# A nanobody against L-threonylcarbamoyladenylate synthase

The starting design was a 123-residue nanobody that had no reliably modelled way of sitting on its target, L-threonylcarbamoyladenylate synthase from the Patescibacteria group (possibly a single domain of it).

Target: MEENQDKIIENLNSEGGVVVMPTDTIYGILGRAFDPKAVDKIYQIKKRTPDKPFIILIADISDLSKFSIQFSDTDKEIFYKIWPGPFSVEFEVNNETFTYRSFGKKLALRLPDNDLLREIIRHTGPLVAPSANLEGEPPAKNIEEAKEYFGDGVDMYVDNGEILEGEPSTLISLRNGEIKILRQGRGVLEL

Starting nanobody: QVQLQESGGGLVQAGGSLRLSCTASGRIPGLFAMGWFRQAPGKDREFVAAIAIYADITDNAGSVKGRFTISRDNAKNTVYLQMNSLKPEDTAVYYCAAIDAMNVRDPEAYLYWGQGTQVTVSS

The predicted pose of the binder on its target:
């Protein structure tokens, strides 16, 4: 586990590094959010249009500040209730100086309920982590299906068995404590 | 272990030019940008310029806009500050710094700092 973790971190920290691995929900294809070569490679491999943003995984709630996201104390209480967990939260980005093409004016972030994944993020920085599939196709359930989708286009494949009933995260928006479900997924709100 | 090493400081007459270099050693997790700050005697550290490492985007303080240009060479892990039309008020210790976040004007957000290089502009 720890040796595999070091290899995952090494591959992700390489310029343009892309890794297929299990996440807290399904198999994902991961790259550093602040590395446009990695992000562009994932868009190309997935055949996804560049104007559709990816969900970004963070390790701690404090990582929100890395994206110049500000939130109220009320919003913070909601983050502690849903995170770590299968919820992605959409935020508006107000820092116009450093606009990254994949982020546009909105970002969706998740603090995953997976200790290994959060520890990896602490060593790489935030990661984009879309599902491991070509656009419009079913998410890969195992590494063999992921290899059929992506072949040699990925720097590392991490095999951790089959994910039979994987669902993506629940996507919400949060405005002054008001929650709106944008896409129902695995997470069920019990607020 | 991350270390930032500045070079290129010195004494120059007003109207002259200098080029500062900053080379990073070691890996910086989640690196987003590198920047330059300066500190004159008796004053607070002030933002000069920043450049994203993975995008062709820069930010310059108003006081140096049009005179200073920040650039990078990722193959050498080096960021440059080209300083033209130097004025006596540009005299300061110049610090290179690295940040893993988008708020590049906030010195409190920077994780790694160089030891500084003196720039002195004589009238």
């Amino acid at each position: 586990m720890e040796e595999n973790q070091d290899k995952i971190i090494e591959n992700l920290n390489s310029e343009g590094g892309v890794v297929v691995m299990p996440t807290d929900t399904i198999y994902g294809i991961l790259g550093r959010a602040f590395d446009p070569k990695a992000v562009d490679k994932i868009y190309q491999i997935k055949k996804r249009t560049p104007d559709k943003p990816f969900i970004i995984l963070i390790a701690d709630i404090s990582d929100l500040s890395k994206f110049s996201i500000q939130f109220s104390d009320t919003d913070k209480e909601i983050f502690y209730k849903i995170w770590p967990g299968p919820f992605s939260v959409e935020f508006e980005v107000n820092n116009e100086t450093f606009t990254y093409r994949s982020f546009g004016k909105k970002l969706a972030l998740r603090l995953p309920d997976n200790d290994l994944l959060r520890e990896i993020i602490r060593h790489t920085g935030p990661l984009v982590a879309p599902s491991a599939n070509l656009e419009g196709e079913p998410p890969a359930k195992n590494i063999e299906e992921a290899k059929e989708y992506f072949g040699d286009g990925v720097d590392m494949y991490v095999d951790n068995g089959e994910i039979l009933e994987g669902e993506p995260s629940t996507l919400i928006s949060l405005r002054n404590g008001e929650i709106k479900i944008l896409r129902q997924g695995r997470g069920v709100l019990e607020l | 272990q991350v270390q930032l090493q500045e070079s290129g400081g010195g004494l120059v007459q007003a109207g002259g030019s200098l080029r500062l270099s900053c080379t990073a050693s070691g890996r910086i997790p989640g690196l987003f940008a590198m920047g330059w700050f300066r500190q004159a005697p008796g004053k607070d550290r002030e933002f000069v310029a920043a450049i994203a490492i993975y995008a062709d985007i820069t930010d310059n303080a108003g006081s140096v806009k049009g005179r200073f240009t920040i650039s990078r060479d990722n193959a050498k892990n080096t960021v440059y500050l080209q300083m033209n039309s130097l004025k006596p008020e540009d005299t300061a210790v110049y610090y290179c710094a690295a940040i893993d976040a988008m708020n590049v004007r906030d010195p409190e957000a920077y994780l790694y700092w160089g030891q500084g290089t003196q720039v002195t502009v004589s009238s």

Every structure, and every verdict on whether binding rose, fell or held steady, came from computation rather than measurement. Each trial was compared with the parent sequence, meaning the best design up to that point. Replacements always refer to the nanobody, and numbering runs sequentially along each chain, with no antibody scheme.

## Across the three CDR loops

We began with A50→G + Y54→L in CDR2, plus D100→E in CDR3. The variant showed poorer predicted binding. It removed a methyl group, exchanged an aromatic ring for a branched chain and lengthened an acid. Neither design had a dependable pose, so the loss could not be traced to a contact.

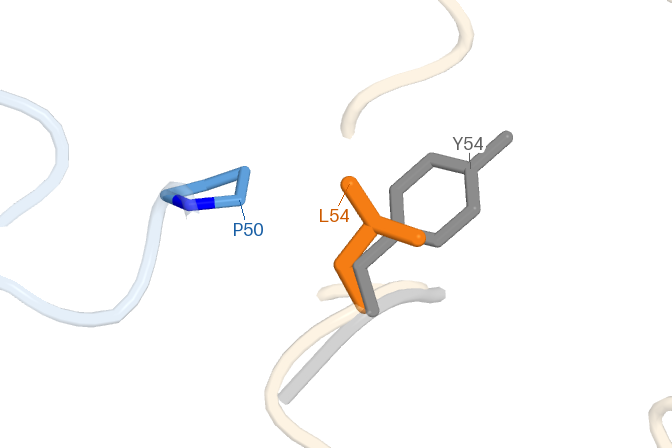
Y54→L and target P50, with the old binder laid onto the new pose; in the close-ups, old side chains are gray, new ones orange and target residues blue. The close-ups each come from a single predicted structure, whose polar contacts are dashed; a bond that most other predictions lack is treated as absent in the text.

The second trial combined P29→V + L31→R in CDR1 with Y54→L. Taken together, these appeared to disfavor binding in the model. CDR1 gave up a rigid proline and took on a positive charge, but the placement remained uncertain. Although both trials so far contained L54, neither isolated it.

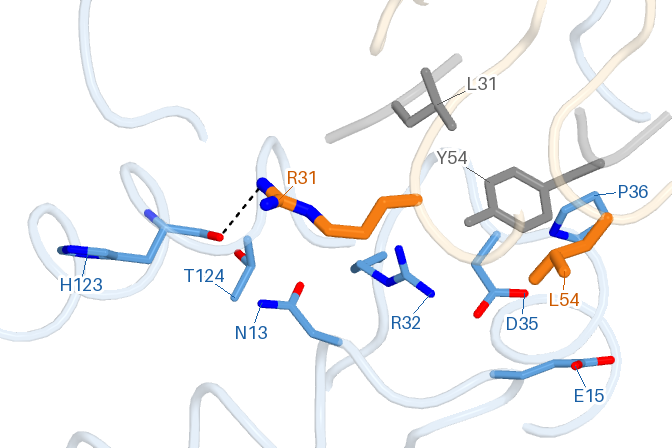
Y54→L and L31→R with target N13, E15, R32, D35, P36, H123 and T124.

Then came L31→D alone, and the nanobody was predicted to bind more loosely. An acid had replaced a hydrophobic side chain in CDR1, with no trustworthy pose to show whether it found a partner.

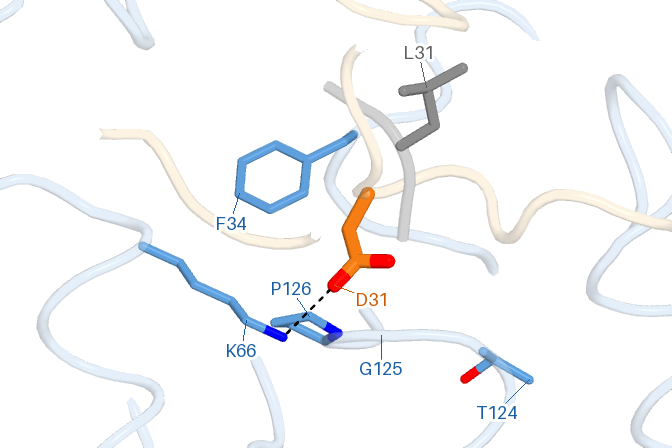
L31→D with target F34, K66, T124, G125 and P126.

Versus the parent sequence, D100→V was probably the weaker binder, according to the prediction. This single replacement suggested that the aspartate's charge or polarity was useful in CDR3, though no contact could be assigned.

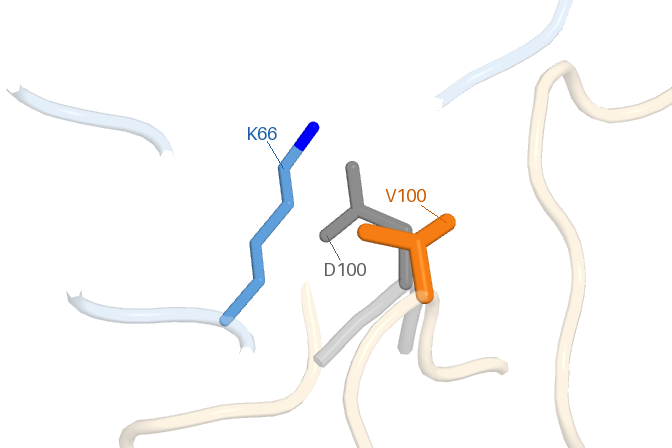
D100→V with target K66.

The fifth trial, A50→F + D59→P + D100→Y, weakened the computed association with the target. Two acids disappeared, two large rings arrived and a proline constrained the CDR2 backbone. With the docking unresolved, any of these could have been responsible.

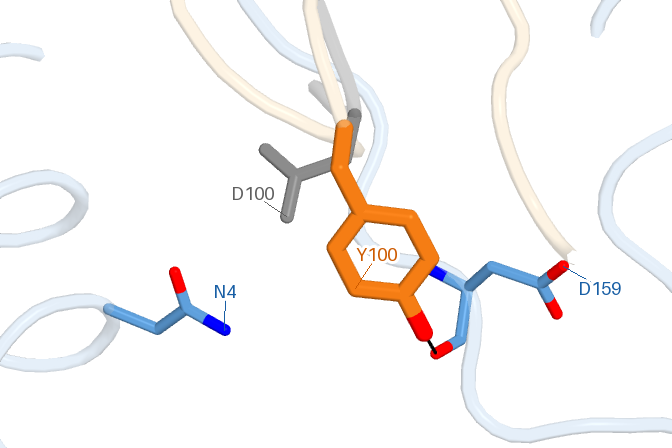
D100→Y with target N4 and D159, the old binder laid onto the new pose.

## Along CDR2 and into CDR3

The D59→L variant showed poorer predicted binding. Leucine resembles aspartate in shape but has no charge, which suggested that the carboxylate mattered at the end of CDR2. There was no firm interface against which to check that idea.

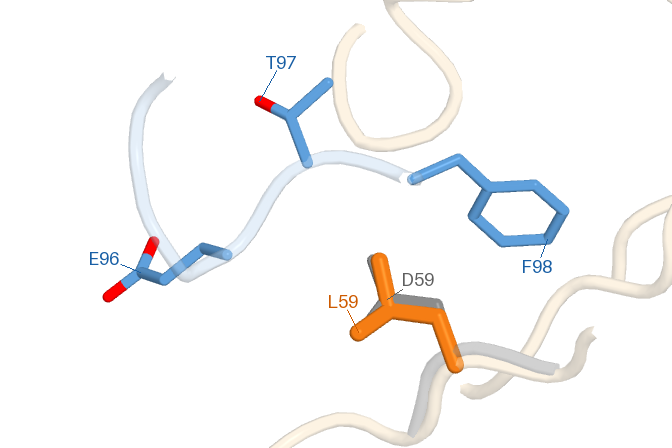
D59→L with target E96, T97 and F98, the old binder laid onto the new pose.

Taken on its own, I51→V appeared roughly binding-neutral in the calculation. This CDR2 replacement kept a branched hydrophobic side chain and removed just one carbon. The pose stayed uncertain, and the parent sequence was retained.

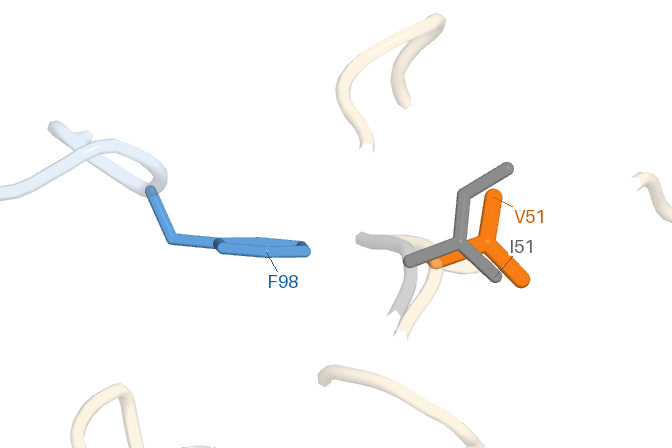
I51→V with target F98.

With M102→G, the nanobody was expected to bind more loosely. Glycine removed a long hydrophobic side chain and made CDR3 more flexible. Either effect could have been costly, and the unsettled models could not separate them.

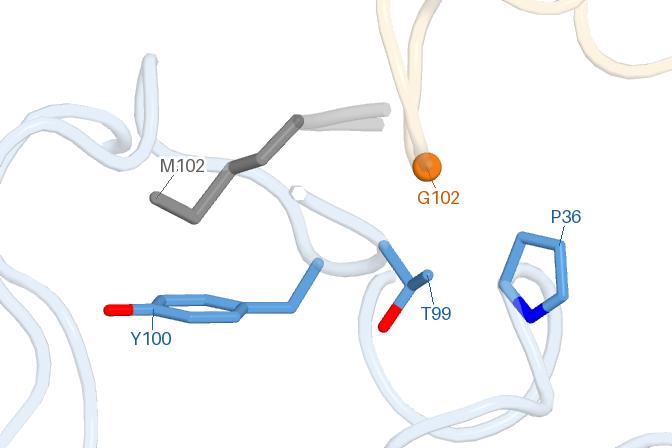
M102→G with target P36, T99 and Y100, the old binder laid onto the new pose.

Against the parent sequence, D59→V was probably the weaker binder in the modelling. Again no reliable contacts emerged, but two different hydrophobic side chains had now fared worse than aspartate here.

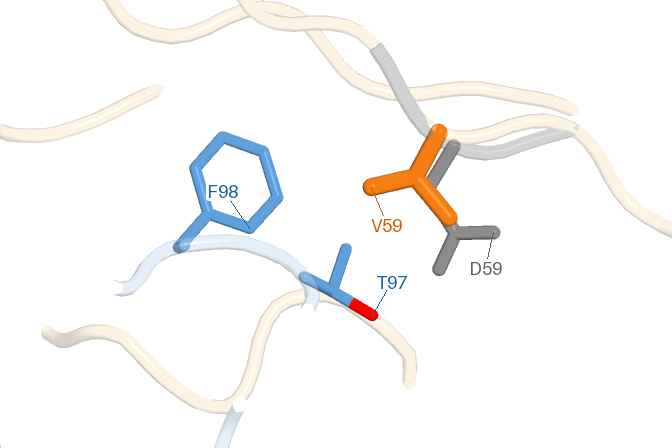
D59→V with target T97 and F98.

## The middle of CDR2 and the loops around it

In the tenth trial, Y54→M strengthened the predicted association, and the variant became the parent sequence. A credible pose appeared, with binder M54 resting against target R32 and D35. A slim, flexible chain may have fitted beside these charged residues more easily than a rigid ring.

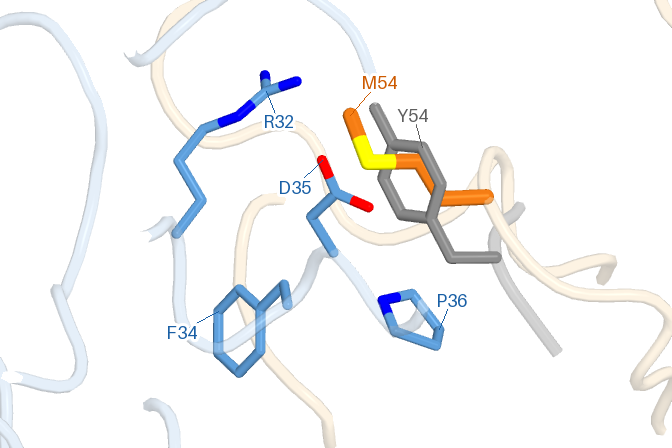
Y54→M with target R32, F34, D35 and P36.

The F32→V + I51→E + D100→E variant showed far poorer predicted binding. In the parent sequence, binder F32 in CDR1 lay against target F34 and F98, binder I51 grazed target F98, and binder D100 formed a salt bridge with target K66. The variant no longer docked convincingly. Shrinking the aromatic residue, putting charge at a hydrophobic position and lengthening the bridging acid were all plausible causes.

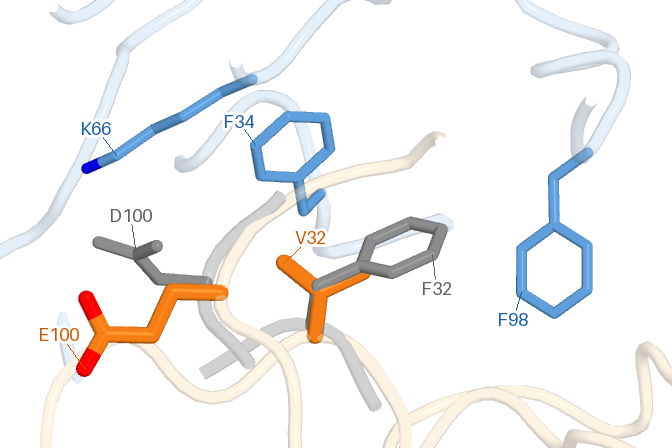
F32→V and D100→E with target F34, K66 and F98.

Taken together, F32→L + A50→G + D100→S appeared to disfavor binding strongly in the model, and the pose again became unreliable. Binder A50 had only brushed target F98, so the loss of the F32 ring and of the charge facing target K66 seemed likelier explanations. Positions 32 and 100 had changed together in both trials, leaving their shares unknown.

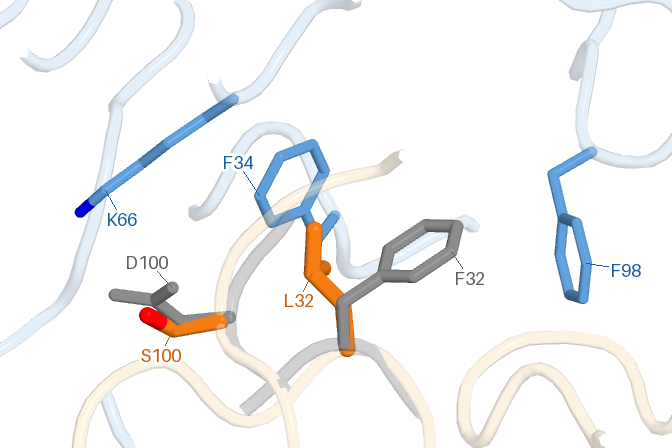
F32→L and D100→S with target F34, K66 and F98, the variant laid onto the earlier design's pose.

With L31→D + A52→L + M54→N, the nanobody was predicted to bind far more tightly, and all three replacements were carried into the new parent sequence. Binder L31 had made no lasting contact, whereas D31 formed a salt bridge and a backbone hydrogen bond with target R32. Binder L52 kept alanine's contact with target F98 and also reached target P36. At position 54, methionine's packing on target R32 and D35 gave way to asparagine's on E15 and D35, with a hydrogen bond to D35.

Nearby, binder G30 gained a backbone hydrogen bond to target R32, and binder A55 settled against target P36. The chemistry looked complementary, but no single replacement could be credited. Recall that L31→D alone had lowered predicted binding in the starting design, so its value probably depended on its neighbors.

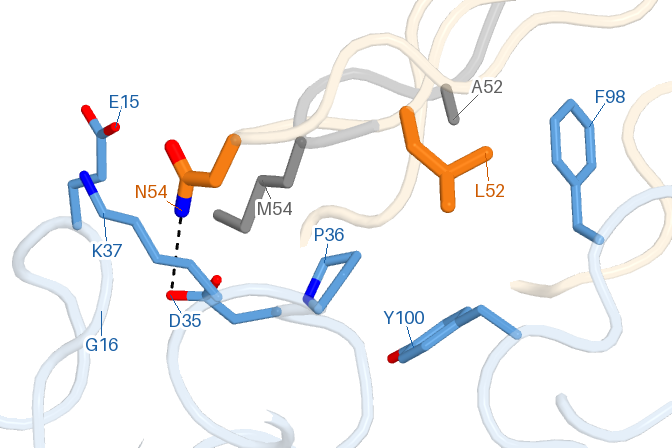
M54→N and A52→L with target E15, G16, D35, P36, K37, F98 and Y100.

Versus this parent sequence, N54→Y was probably much the weaker binder, by the computed comparison. The restored tyrosine leaned on target R32, losing asparagine's packing on target E15 and D35 and its hydrogen bond to D35. Tyrosine had now trailed both methionine and asparagine, suggesting that a bulky ring fitted this spot poorly.

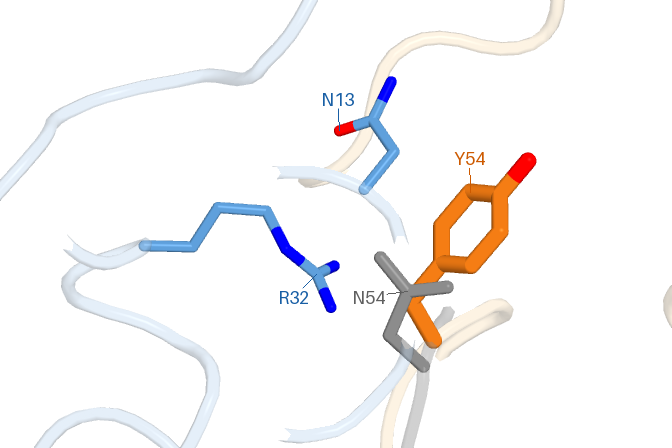
N54→Y with target N13 and R32, the old binder laid onto the new pose.

Next, G30→E + N54→H + A101→W greatly weakened the predicted association, leaving no dependable pose. In the parent sequence, binder G30 hydrogen-bonded through its backbone to target R32, binder N54 engaged target E15 and D35, and binder A101 in CDR3 sat against target K66. All three positions had grown, so crowding was a reasonable inference, though it could not be localized.

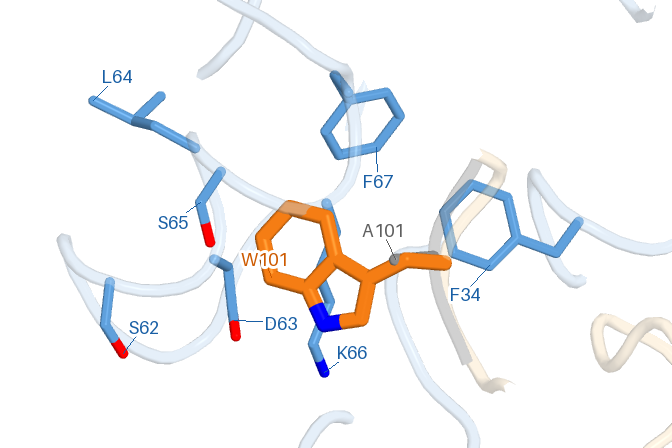
A101→W with target F34, S62, D63, L64, S65, K66 and F67, the variant laid onto the earlier design's pose.

The D31→L + N54→G + M102→I variant showed poorer predicted binding. Binder L31 merely skimmed target R32 and F34, and the salt bridge and both backbone hydrogen bonds from CDR1 to target R32 were gone. Binder G54 lost the hold on target E15 and D35, only grazing P36 and K37.

Binder I102, however, kept methionine's packing on target F34, F67 and N95 and its backbone-to-backbone hydrogen bond with K66. It even added packing on target F98 and a backbone hydrogen bond to N95. The lost polar contacts therefore seemed the likelier cause, although isoleucine was never tested alone.

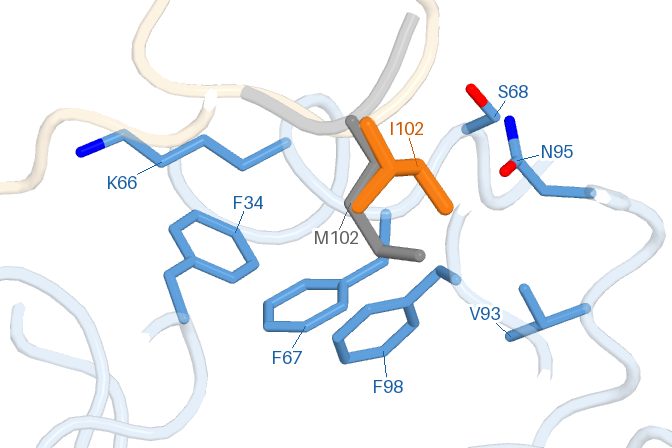
M102→I with target F34, K66, F67, S68, V93, N95 and F98.

## The end of CDR2, beside target T97 and F98

Taken on its own, D59→T appeared to disfavor binding strongly in the prediction. Binder D59 had rested on target T97 and F98, while the variant could not be placed with confidence. Packing alone did not explain so large a drop. Since leucine, valine and now polar threonine had all fallen short, the aspartate's charge or its influence on the loop may have mattered.

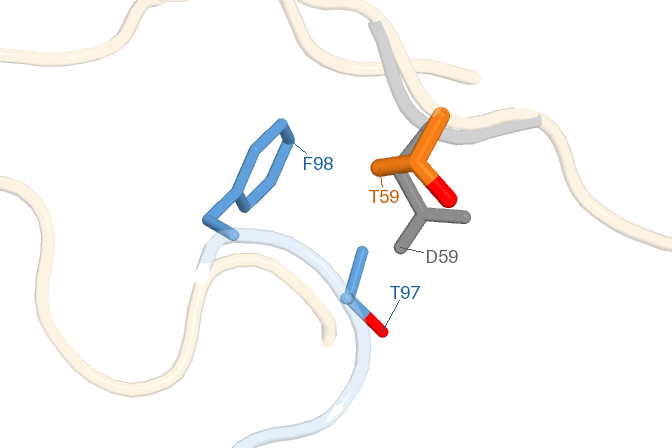
D59→T with target T97 and F98, the variant laid onto the earlier design's pose.

With T58→S, the nanobody was expected to bind about as well as the parent sequence, which was kept. Both side chains only brushed target F98, so threonine's extra methyl group apparently contributed little.

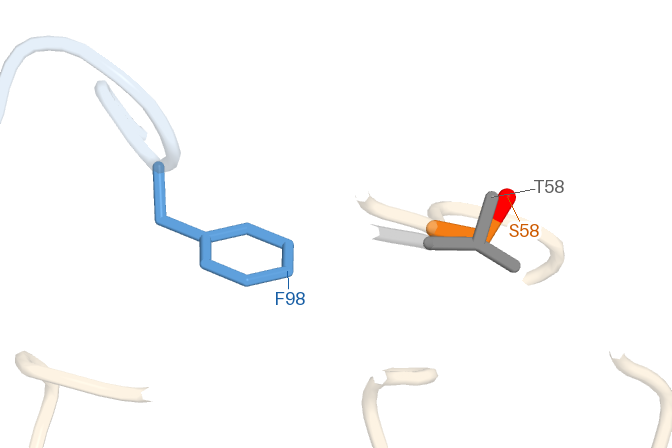
T58→S with target F98.

## The whole interface

The best design overall came from the thirteenth trial. It differed from the start by L31→D + A52→L + Y54→N and was predicted to bind far better, with a moderately confident interface.

Final nanobody: QVQLQESGGGLVQAGGSLRLSCTASGRIPGDFAMGWFRQAPGKDREFVAAILINADITDNAGSVKGRFTISRDNAKNTVYLQMNSLKPEDTAVYYCAAIDAMNVRDPEAYLYWGQGTQVTVSS

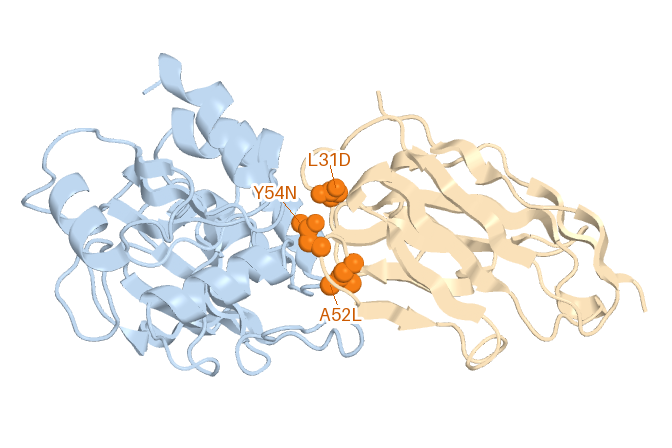
The final complex, with the target pale blue, the binder pale orange and side chains that differ from the start as orange spheres.

The predictions favored a binder that covered the target's hydrophobic patch of F34, P36, F67 and F98. Binder F32 supplied a ring against target F34 and F98, L52 spanned target P36 and F98, and a sizeable hydrophobic side chain at 102 met target F34 and F67. Binder A50, I57 and V104 added packing on target F98, as did A55 on target P36.

Around that patch, the models favored short polar side chains: aspartate at 31 for target R32, asparagine at 54 for target D35, aspartate at 100 for target K66, and aspartate at 59 beside target T97 and F98. Binder R27 hydrogen-bonded to the backbone of target N13, though it lay near the like charge of target R32.

The clearest things to avoid, by these predictions, were tyrosine at binder position 54 and leucine, valine or threonine at 59, followed by valine at 100 and glycine at 102. Shrinking binder F32 or enlarging G30 and A101 also looked unfavorable, but only within combined replacements. Conservative trimming at 51 and 58 made little computed difference.